Variants of an antibody Fv designed against dihydroneopterin aldolase

The target is dihydroneopterin aldolase from Rhodospirillales.

Target sequence: MRISEATLVLRGFEVQASIGIHDFEKAAPQRLLIDIELTLNSAARPEADHIDHVVDYDFLRTETAKLLTARHYELQETLCHDIAEFCLARSEVRHVSVYSRKPDVYPDCESVGFRLMASK

Starting Fv, with each chain numbered sequentially: VH: EVQLVESGGGLVQPGRSLRLSCTASGFTFGLYNMDWVRQAPGKGLEWVAEIASKFEDYHTEYAESVKGRFTISRDDSKSIVYLQMNSLRTEDTALYYCTRRFLRKGRGAPGVVMDVWGKGTTVTVSS VL: DIQMTQSPSSVSASVGDRVTITCRASQSIDYDLNWYQQKPGKAPKLLIYKADSLESGVPSRFSGSGSGTDFTLTISSLQPEDFASYFCQQLYSPPLTFGGGTKVEME

Co-folded model of the target and the binder:
């Protein structure tokens, strides 16, 4: 078997977040759903085709929670950028996809969100 | 489990002071605006005060009936909101509730709710 | 300050009755009105938010309507557990005032 690509996926991570530009968004937290997909660099080890599990699901959840408790985010784009940055700081990560969405904004939409994809 | 637990109530004479505490657990306290709401015996609910999170610089608002006498404050490191009540009057006699704000999906825009309440702490002001 | 006038102050009703409670704001509060149920010795429980949105776990016999200044809470078929006090609250601007309450009691 020959592995062409390996992806670590965190999907539907629900947090309570202080996020948005409106006064009511600054006055109370809201639900936020976050997906993170990391494409891993399988060639990081010269002698092996082994995928190193250096980045696990707890790291993604913990670092995201730290960002969200440290500041109010006005834009989902800025949050996605910060998440992408800490993911790409890992040597084993080649590509990241971050998708943040607010499920409680409109009665006729499932959510309103922003997706960002980035590579080294 | 999300909880709010009020304490510090008691019997006091008019003109005296009390400090109420509300201890929060089970959620990231620092994100939430917090409110005090009171209910006199056999009466309706009265909003008393609010304090915002650090992201709004701990902004406070007060009902006119308590302005200048009551001070709301918070200690995010301990997950506690306080109500300092000075110059107490007999009309301040009530059960004092602590509550938090949260956004729910609503018509056109999210709706603000007070979704979690404590059981309250009783303040009796009488001579 | 936005005054909330709630009526009636009390209602005597029987199980199965349709109960209607009204709340009137002294100025437009758009849809920013919540309804609460309170049983003796308990904290208020959120029923309806944003005038007509039912809180999770609240029975469908409860419904809310209205906008602007005039709002209504309806219990379509009163059940034994619905004998309680009901309060409206405006969330439009501080102070976040409540209505005077309506006690629904057994006839």
């Amino acid at each position: 078997m020959r592995i062409s690509e390996a992806t670590l996926v965190l999907r539907g991570f629900e947090v309570q977040a202080s996020i948005g530009i409106h006064d009511f968004e600054k006055a109370a937290p809201q639900r936020l759903l976050i997906d993170i997909e990391l494409t891993l660099n399988s060639a990081a080890r010269p002698e092996a085709d082994h995928i190193d599990h250096v980045v696990d699901y707890d790291f993604l959840r913990t670092e995201t929670a730290k960002l969200l408790t440290a500041r109010h985010y006005e834009l989902q784009e800025t949050l996605c950028h910060d998440i992408a940055e800490f993911c790409l700081a890992r040597s084993e990560v080649r590509h990241v996809s971050v998708y943040s969405r607010k499920p409680d904004v409109y009665p006729d939409c499932e959510s309103v969100g922003f997706r960002l994809m980035a590579s080294k | 489990e999300v909880q709010l637990v009020e304490s510090g109530g008691g019997l006091v004479q008019p003109g005296r002071s009390l400090r109420l505490s509300c201890t929060a657990s089970g959620f990231t306290f620092g994100l939430y605006n917090m409110d005090w709401v009171r209910q006199a015996p056999g009466k309706g609910l009265e909003w008393v005060a609010e304090i915002a999170s650090k992201f709004e610089d701990y902004h406070t608002e007060y009902a006119e009936s308590v302005k200048g006498r009551f001070t709301i404050s918070r200690d995010d490191s301990k997950s506690i909101v306080y109500l300092q009540m000075n110059s107490l009057r007999t009309e301040d006699t009530a059960l004092y509730y602590c509550t938090r704000r949260f956004l729910r999906k609503g018509r056109g825009a999210p709706g603000v709710v007070m979704d979690v309440w404590g059981k309250g702490t009783t303040v009796t002001v009488s001579s | 300050d936005i005054q909330m006038t709630q009526s009636p102050s009390s209602v005597s009703a029987s199980v199965g009755d349709r109960v209607t409670i009204t709340c009137r704001a002294s100025q437009s509060i758009d849809y920013d009105l919540n309804w609460y149920q309170q049983k003796p010795g308990k904290a208020p429980k959120l029923l309806i938010y944003k005038a007509d949105s039912l809180e999770s776990g609240v029975p469908s016999r409860f419904s809310g309507s209205g906008s602007g200044t005039d709002f209504t809470l309806t219990i379509s078929s009163l059940q034994p557990e619905d004998f309680a006090s009901y309060f409206c609250q405006q969330l439009y601007s501080p102070p976040l005032t409540f209505g005077g309450g309506t006690k629904v009691e057994m006839e």

All structures here are models, and whether a mutation helps, harms or leaves binding unchanged is decided by computation rather than measurement.

Variant 1. Histidine is placed in the starting Fv in place of heavy-chain Pro110, a CDR-H3 residue that rests against target Phe24. The mutation is predicted to weaken binding, so the starting Fv remains the incumbent, meaning the best design so far. The histidine cannot be positioned reliably, but the loop may depend on proline's compact, rigid ring.

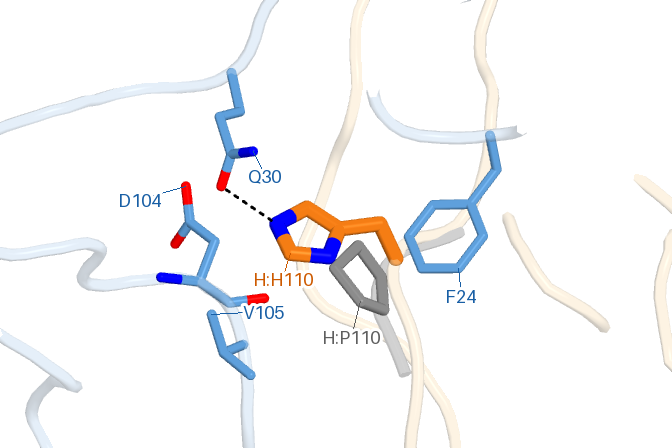
Histidine (orange) in place of heavy-chain Pro110 (gray), with target Phe24, Gln30, Asp104 and Val105 (blue). Each close-up shows one of several predicted models, with close polar atoms joined by dashes; the text counts only contacts that most of the models share.

Variant 2. Phenylalanine stands in place of heavy-chain Tyr32, which touches target Pro29 from CDR-H1. This is predicted to improve binding, and the variant becomes the incumbent. The new ring meets target Gln16 as well as Pro29, although heavy-chain Lys105 loses a hydrogen bond to the backbone of target Tyr106. Removing the hydroxyl probably lets the ring settle more closely against this patch.

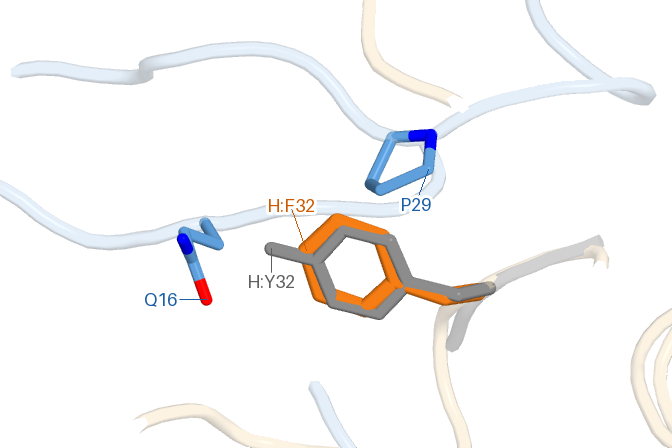
Phenylalanine in place of heavy-chain Tyr32, with target Gln16 and Pro29.

Variant 3. This variant has leucine in place of heavy-chain Phe27, a CDR-H1 residue that only grazes target Gln16. It is predicted to impair binding and is not retained. Leucine makes no persistent contact with the target. With so little contact to lose, the cost may lie in poorer support for the loop's shape.

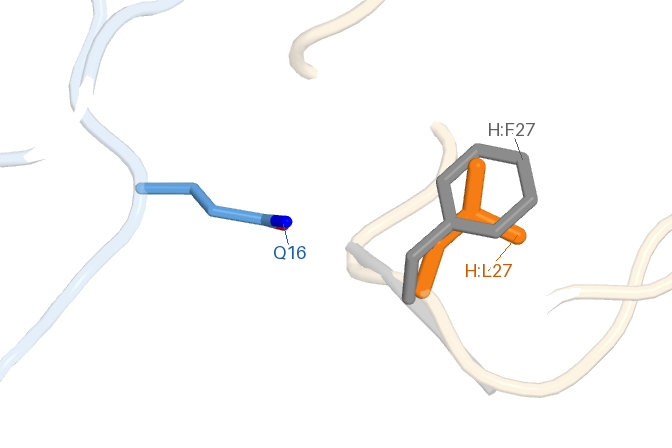
Leucine in place of heavy-chain Phe27, with target Gln16.

Variant 4. Threonine in place of heavy-chain Phe27 again removes the ring that brushes target Gln16. Binding is predicted to weaken, and phenylalanine stays. Threonine does form a hydrogen bond with that glutamine, but the results for both replacements suggest that aromatic bulk matters more here, perhaps for bracing CDR-H1.

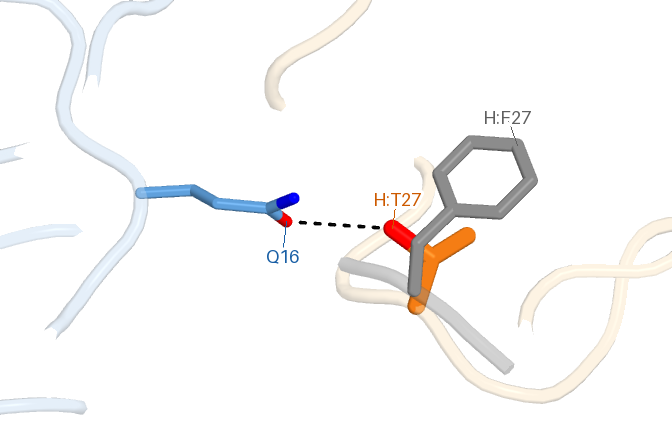
Threonine in place of heavy-chain Phe27, with target Gln16.

Variant 5. Glutamate is introduced in place of heavy-chain Leu31, which lies against target Gln16 and Pro29 from CDR-H1. The mutation is predicted to impair binding severely, leaving the incumbent unchanged. The glutamate's position is too uncertain to assign contacts. A plausible cause is the cost of stripping water from a charged group beside a nonpolar proline ring.

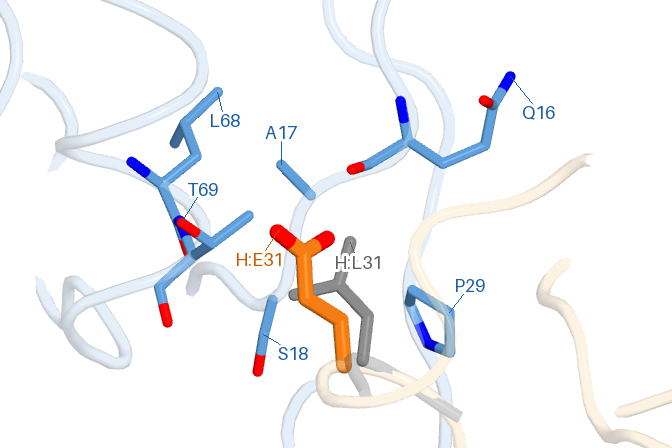
Glutamate in place of heavy-chain Leu31, with target residues including Gln16, Ser18 and Pro29.

Variant 6. In CDR-H2, glutamate appears in place of heavy-chain Lys54, which donates a hydrogen bond to the backbone of target Thr69. The charge reversal is predicted to weaken binding and is dropped. Glutamate finds no lasting partner on the target. Target Thr69 lies near the end of a helix, where exposed carbonyls probably suit a positive donor better than an acid.

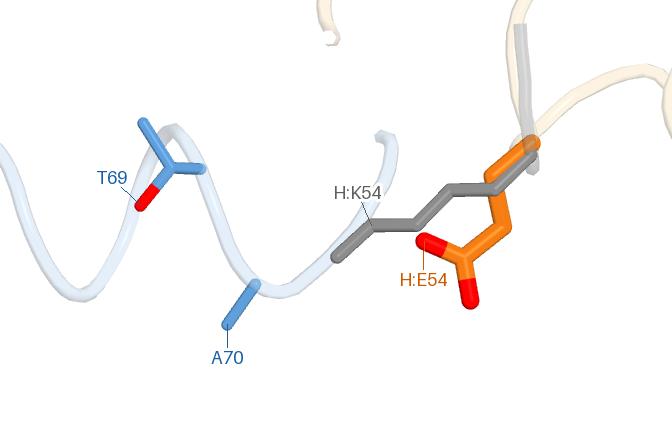
Glutamate in place of heavy-chain Lys54, with target Thr69 and Ala70.

Variant 7. CDR-H3 receives arginine in place of heavy-chain Gly108, which makes glancing contact with target Val105, Tyr106 and Pro107. Predicted to strengthen binding, the mutation joins the incumbent. Arginine itself only skims target Pro107. Heavy-chain Val112 gains contact with target Ala28, while heavy-chain Asn33, Glu56 and Leu103 lose their packing against target Ala27, Lys26 and Glu25, respectively. These scattered shifts do not clearly explain the gain.

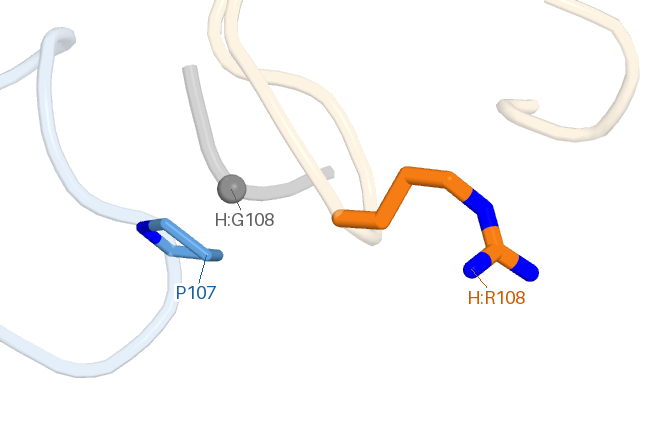
Arginine in place of heavy-chain Gly108, with target Pro107.

Variant 8. The mutation is tryptophan in place of heavy-chain Phe55, a CDR-H2 residue nestled against target Ser18, Ala70, Arg71 and His72. It is predicted to impair binding, so the incumbent stands. Tryptophan keeps these contacts except that with Ser18, and heavy-chain Lys54 loses its hydrogen bond to target Thr69. The larger ring may push the loop out of position.

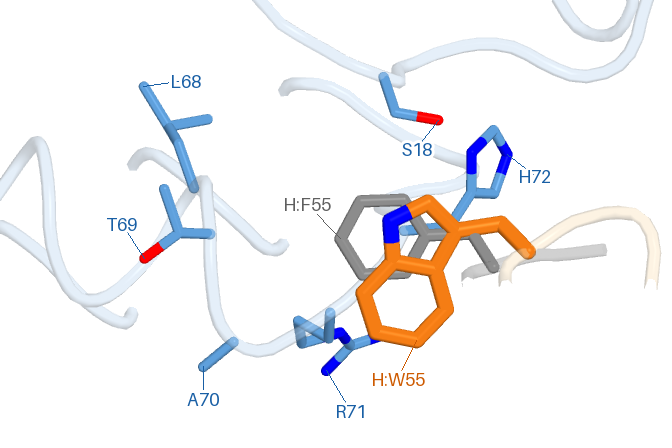
Tryptophan in place of heavy-chain Phe55, with target residues including Ser18, Ala70, Arg71 and His72.

Variant 9. Arginine in place of heavy-chain Phe55 puts a charge where the ring meets target Ser18 and Ala70 through His72. This too is predicted to weaken binding and is set aside. Arginine lies along target Ser18, Lys26 and His72, forming hydrogen bonds with His72 and the backbones of Gly20 and Glu25, but it leaves Ala70 and Arg71. Heavy-chain Glu56 regains target Lys26, whereas heavy-chain Leu31 parts from target Pro29 and heavy-chain Lys54 again loses its bond. Phenylalanine seems to seat this loop better than either replacement.

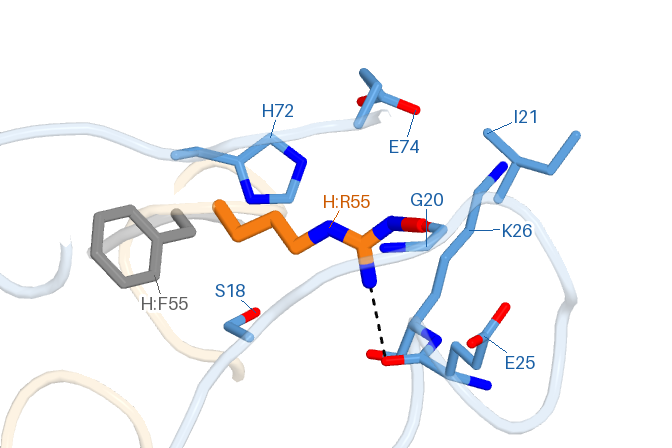
Arginine in place of heavy-chain Phe55, with target residues including Ser18, Gly20, Glu25, Lys26 and His72.

Variant 10. Leucine is tested in place of heavy-chain Phe32, whose ring covers target Gln16 and Pro29. Binding is predicted to weaken sharply, and the incumbent keeps phenylalanine. Leucine reaches only the proline, and heavy-chain Phe102 loses contact with target Arg31. Since tyrosine also misses target Gln16, the site appears to prefer a flat, wholly nonpolar ring that spans both residues.

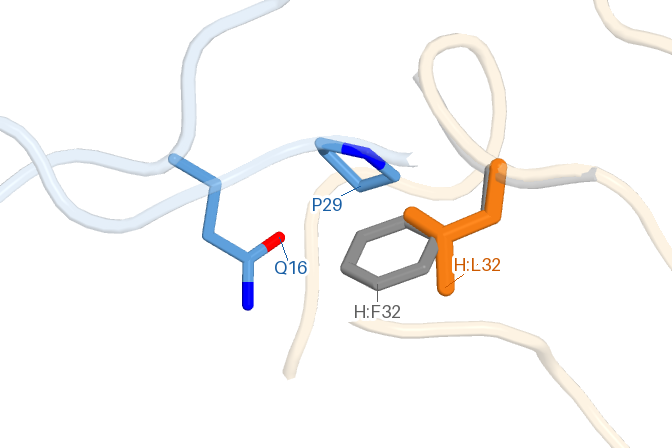
Leucine in place of heavy-chain Phe32, with target Gln16 and Pro29.

Variant 11. This variant carries tyrosine in place of heavy-chain Lys105, a CDR-H3 residue that contacts target Asp104 and Pro107 and hydrogen-bonds to the backbone of target Cys109. The exchange is predicted to impair binding and is not carried forward. Tyrosine forms hydrogen bonds with target Glu25 and Gln30 and touches target Gln30, Asp104 and Val105. These apparently do not make up for the lysine's backbone bond and its positive charge beside an acidic loop.

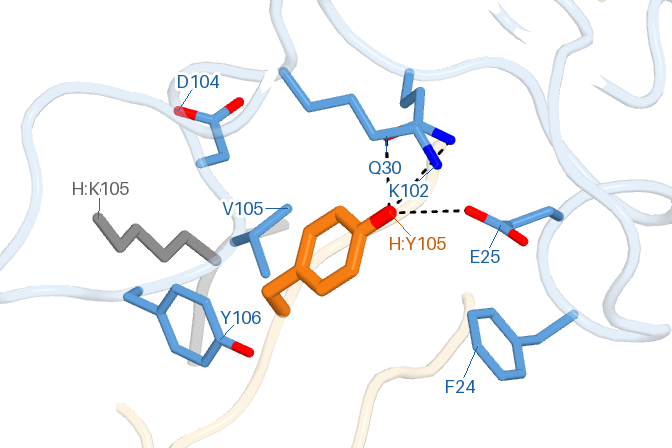
Tyrosine in place of heavy-chain Lys105, with target residues including Glu25, Gln30, Asp104 and Val105.

Variant 12. Histidine sits in place of heavy-chain Leu103, which touches target Phe24 and Gln30 from CDR-H3 and shares a main-chain hydrogen bond with target Pro29. The mutation is predicted to weaken binding, so leucine remains. Histidine preserves those interactions, adds packing against target Ala28 and Pro29, and hydrogen-bonds to the backbones of target Phe24 and Ala28. Heavy-chain Glu56 also regains target Lys26. The contacts alone do not account for the result, though burying a polar ring may cost more than its bonds return.

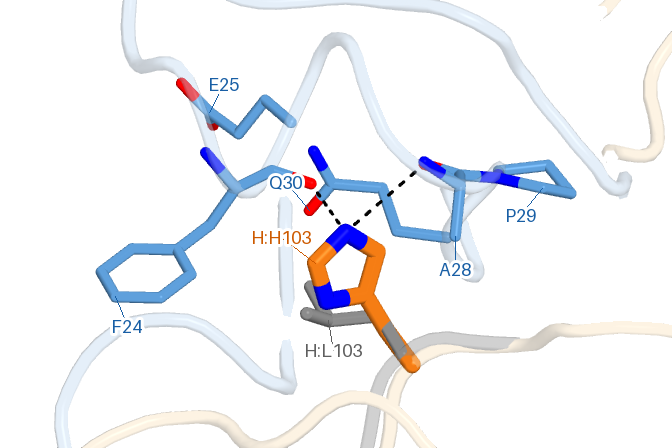
Histidine in place of heavy-chain Leu103, with target Phe24, Glu25, Ala28, Pro29 and Gln30.

Variant 13. CDR-H1 receives histidine in place of heavy-chain Asn33, which hydrogen-bonds to the backbone of target Ala27. This is predicted to improve binding greatly, and the variant takes over as incumbent. Histidine bonds to the backbone of target Lys26 while resting on Ala27. Its ring may suit this helix end by supplying a donor and a packing surface together.

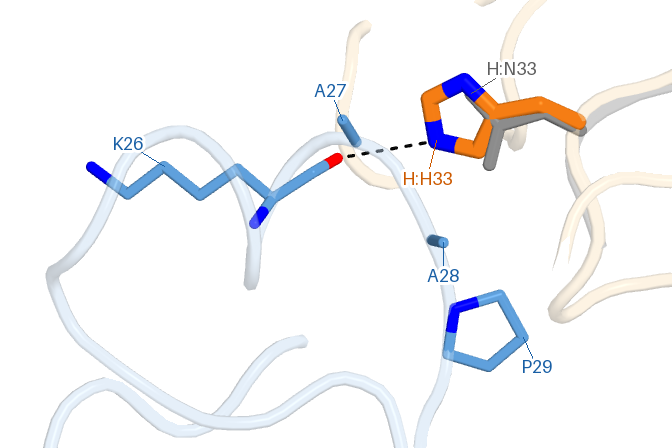
Histidine in place of heavy-chain Asn33, with target Lys26, Ala27, Ala28 and Pro29.

Variant 14. Valine in place of heavy-chain Leu31 shortens the side chain facing target Gln16 and Pro29. The mutation is predicted to strengthen binding and is retained. Valine keeps both contacts, and heavy-chain Thr28 gains a hydrogen bond to target Gln16, although heavy-chain Phe102 leaves target Arg31. Unlike glutamate, valine keeps the site nonpolar, and its smaller size may let CDR-H1 approach more closely.

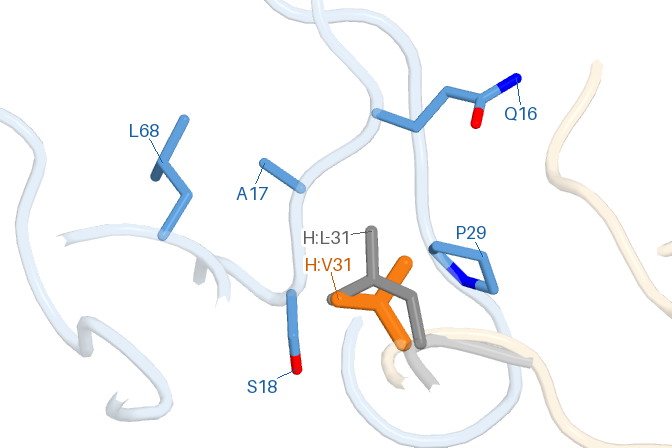
Valine in place of heavy-chain Leu31, with target residues including Gln16, Ser18 and Pro29.

The best design overall combines heavy-chain Val31, Phe32, His33 and Arg108. It is predicted to bind much more strongly than the starting Fv, through a confidently modelled interface formed by the heavy-chain loops.

Final Fv sequence: VH: EVQLVESGGGLVQPGRSLRLSCTASGFTFGVFHMDWVRQAPGKGLEWVAEIASKFEDYHTEYAESVKGRFTISRDDSKSIVYLQMNSLRTEDTALYYCTRRFLRKGRRAPGVVMDVWGKGTTVTVSS VL: DIQMTQSPSSVSASVGDRVTITCRASQSIDYDLNWYQQKPGKAPKLLIYKADSLESGVPSRFSGSGSGTDFTLTISSLQPEDFASYFCQQLYSPPLTFGGGTKVEME

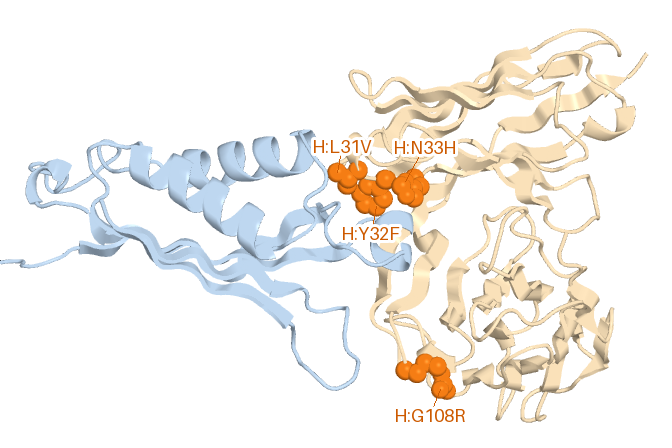
The final complex, with the target in pale blue, the Fv in pale orange and the side chains that differ from the start as orange spheres.

For this target, the predictions favor closely fitted nonpolar side chains flanked by hydrogen-bond donors that reach the target backbone. Target Gln16 and Pro29 are best covered by a small nonpolar residue at heavy-chain position 31 and phenylalanine at 32, alongside heavy-chain Thr28 and Phe102, which are not varied. Heavy-chain Phe55 suits the patch around target Ser18 and His72, and heavy-chain Leu103 and Pro110 suit target Phe24. The preferred donors are heavy-chain His33, Lys54 and Lys105, which engage the target backbone around Lys26, Thr69 and Cys109, respectively. Heavy-chain Phe27 and Arg108 are also favored despite scant direct contact. The predictions argue against acids at heavy-chain positions 31 and 54, leucine at 32, a larger ring at 55, tyrosine at 105, and polar replacements at 27, 55, 103 and 110, even where these add hydrogen bonds.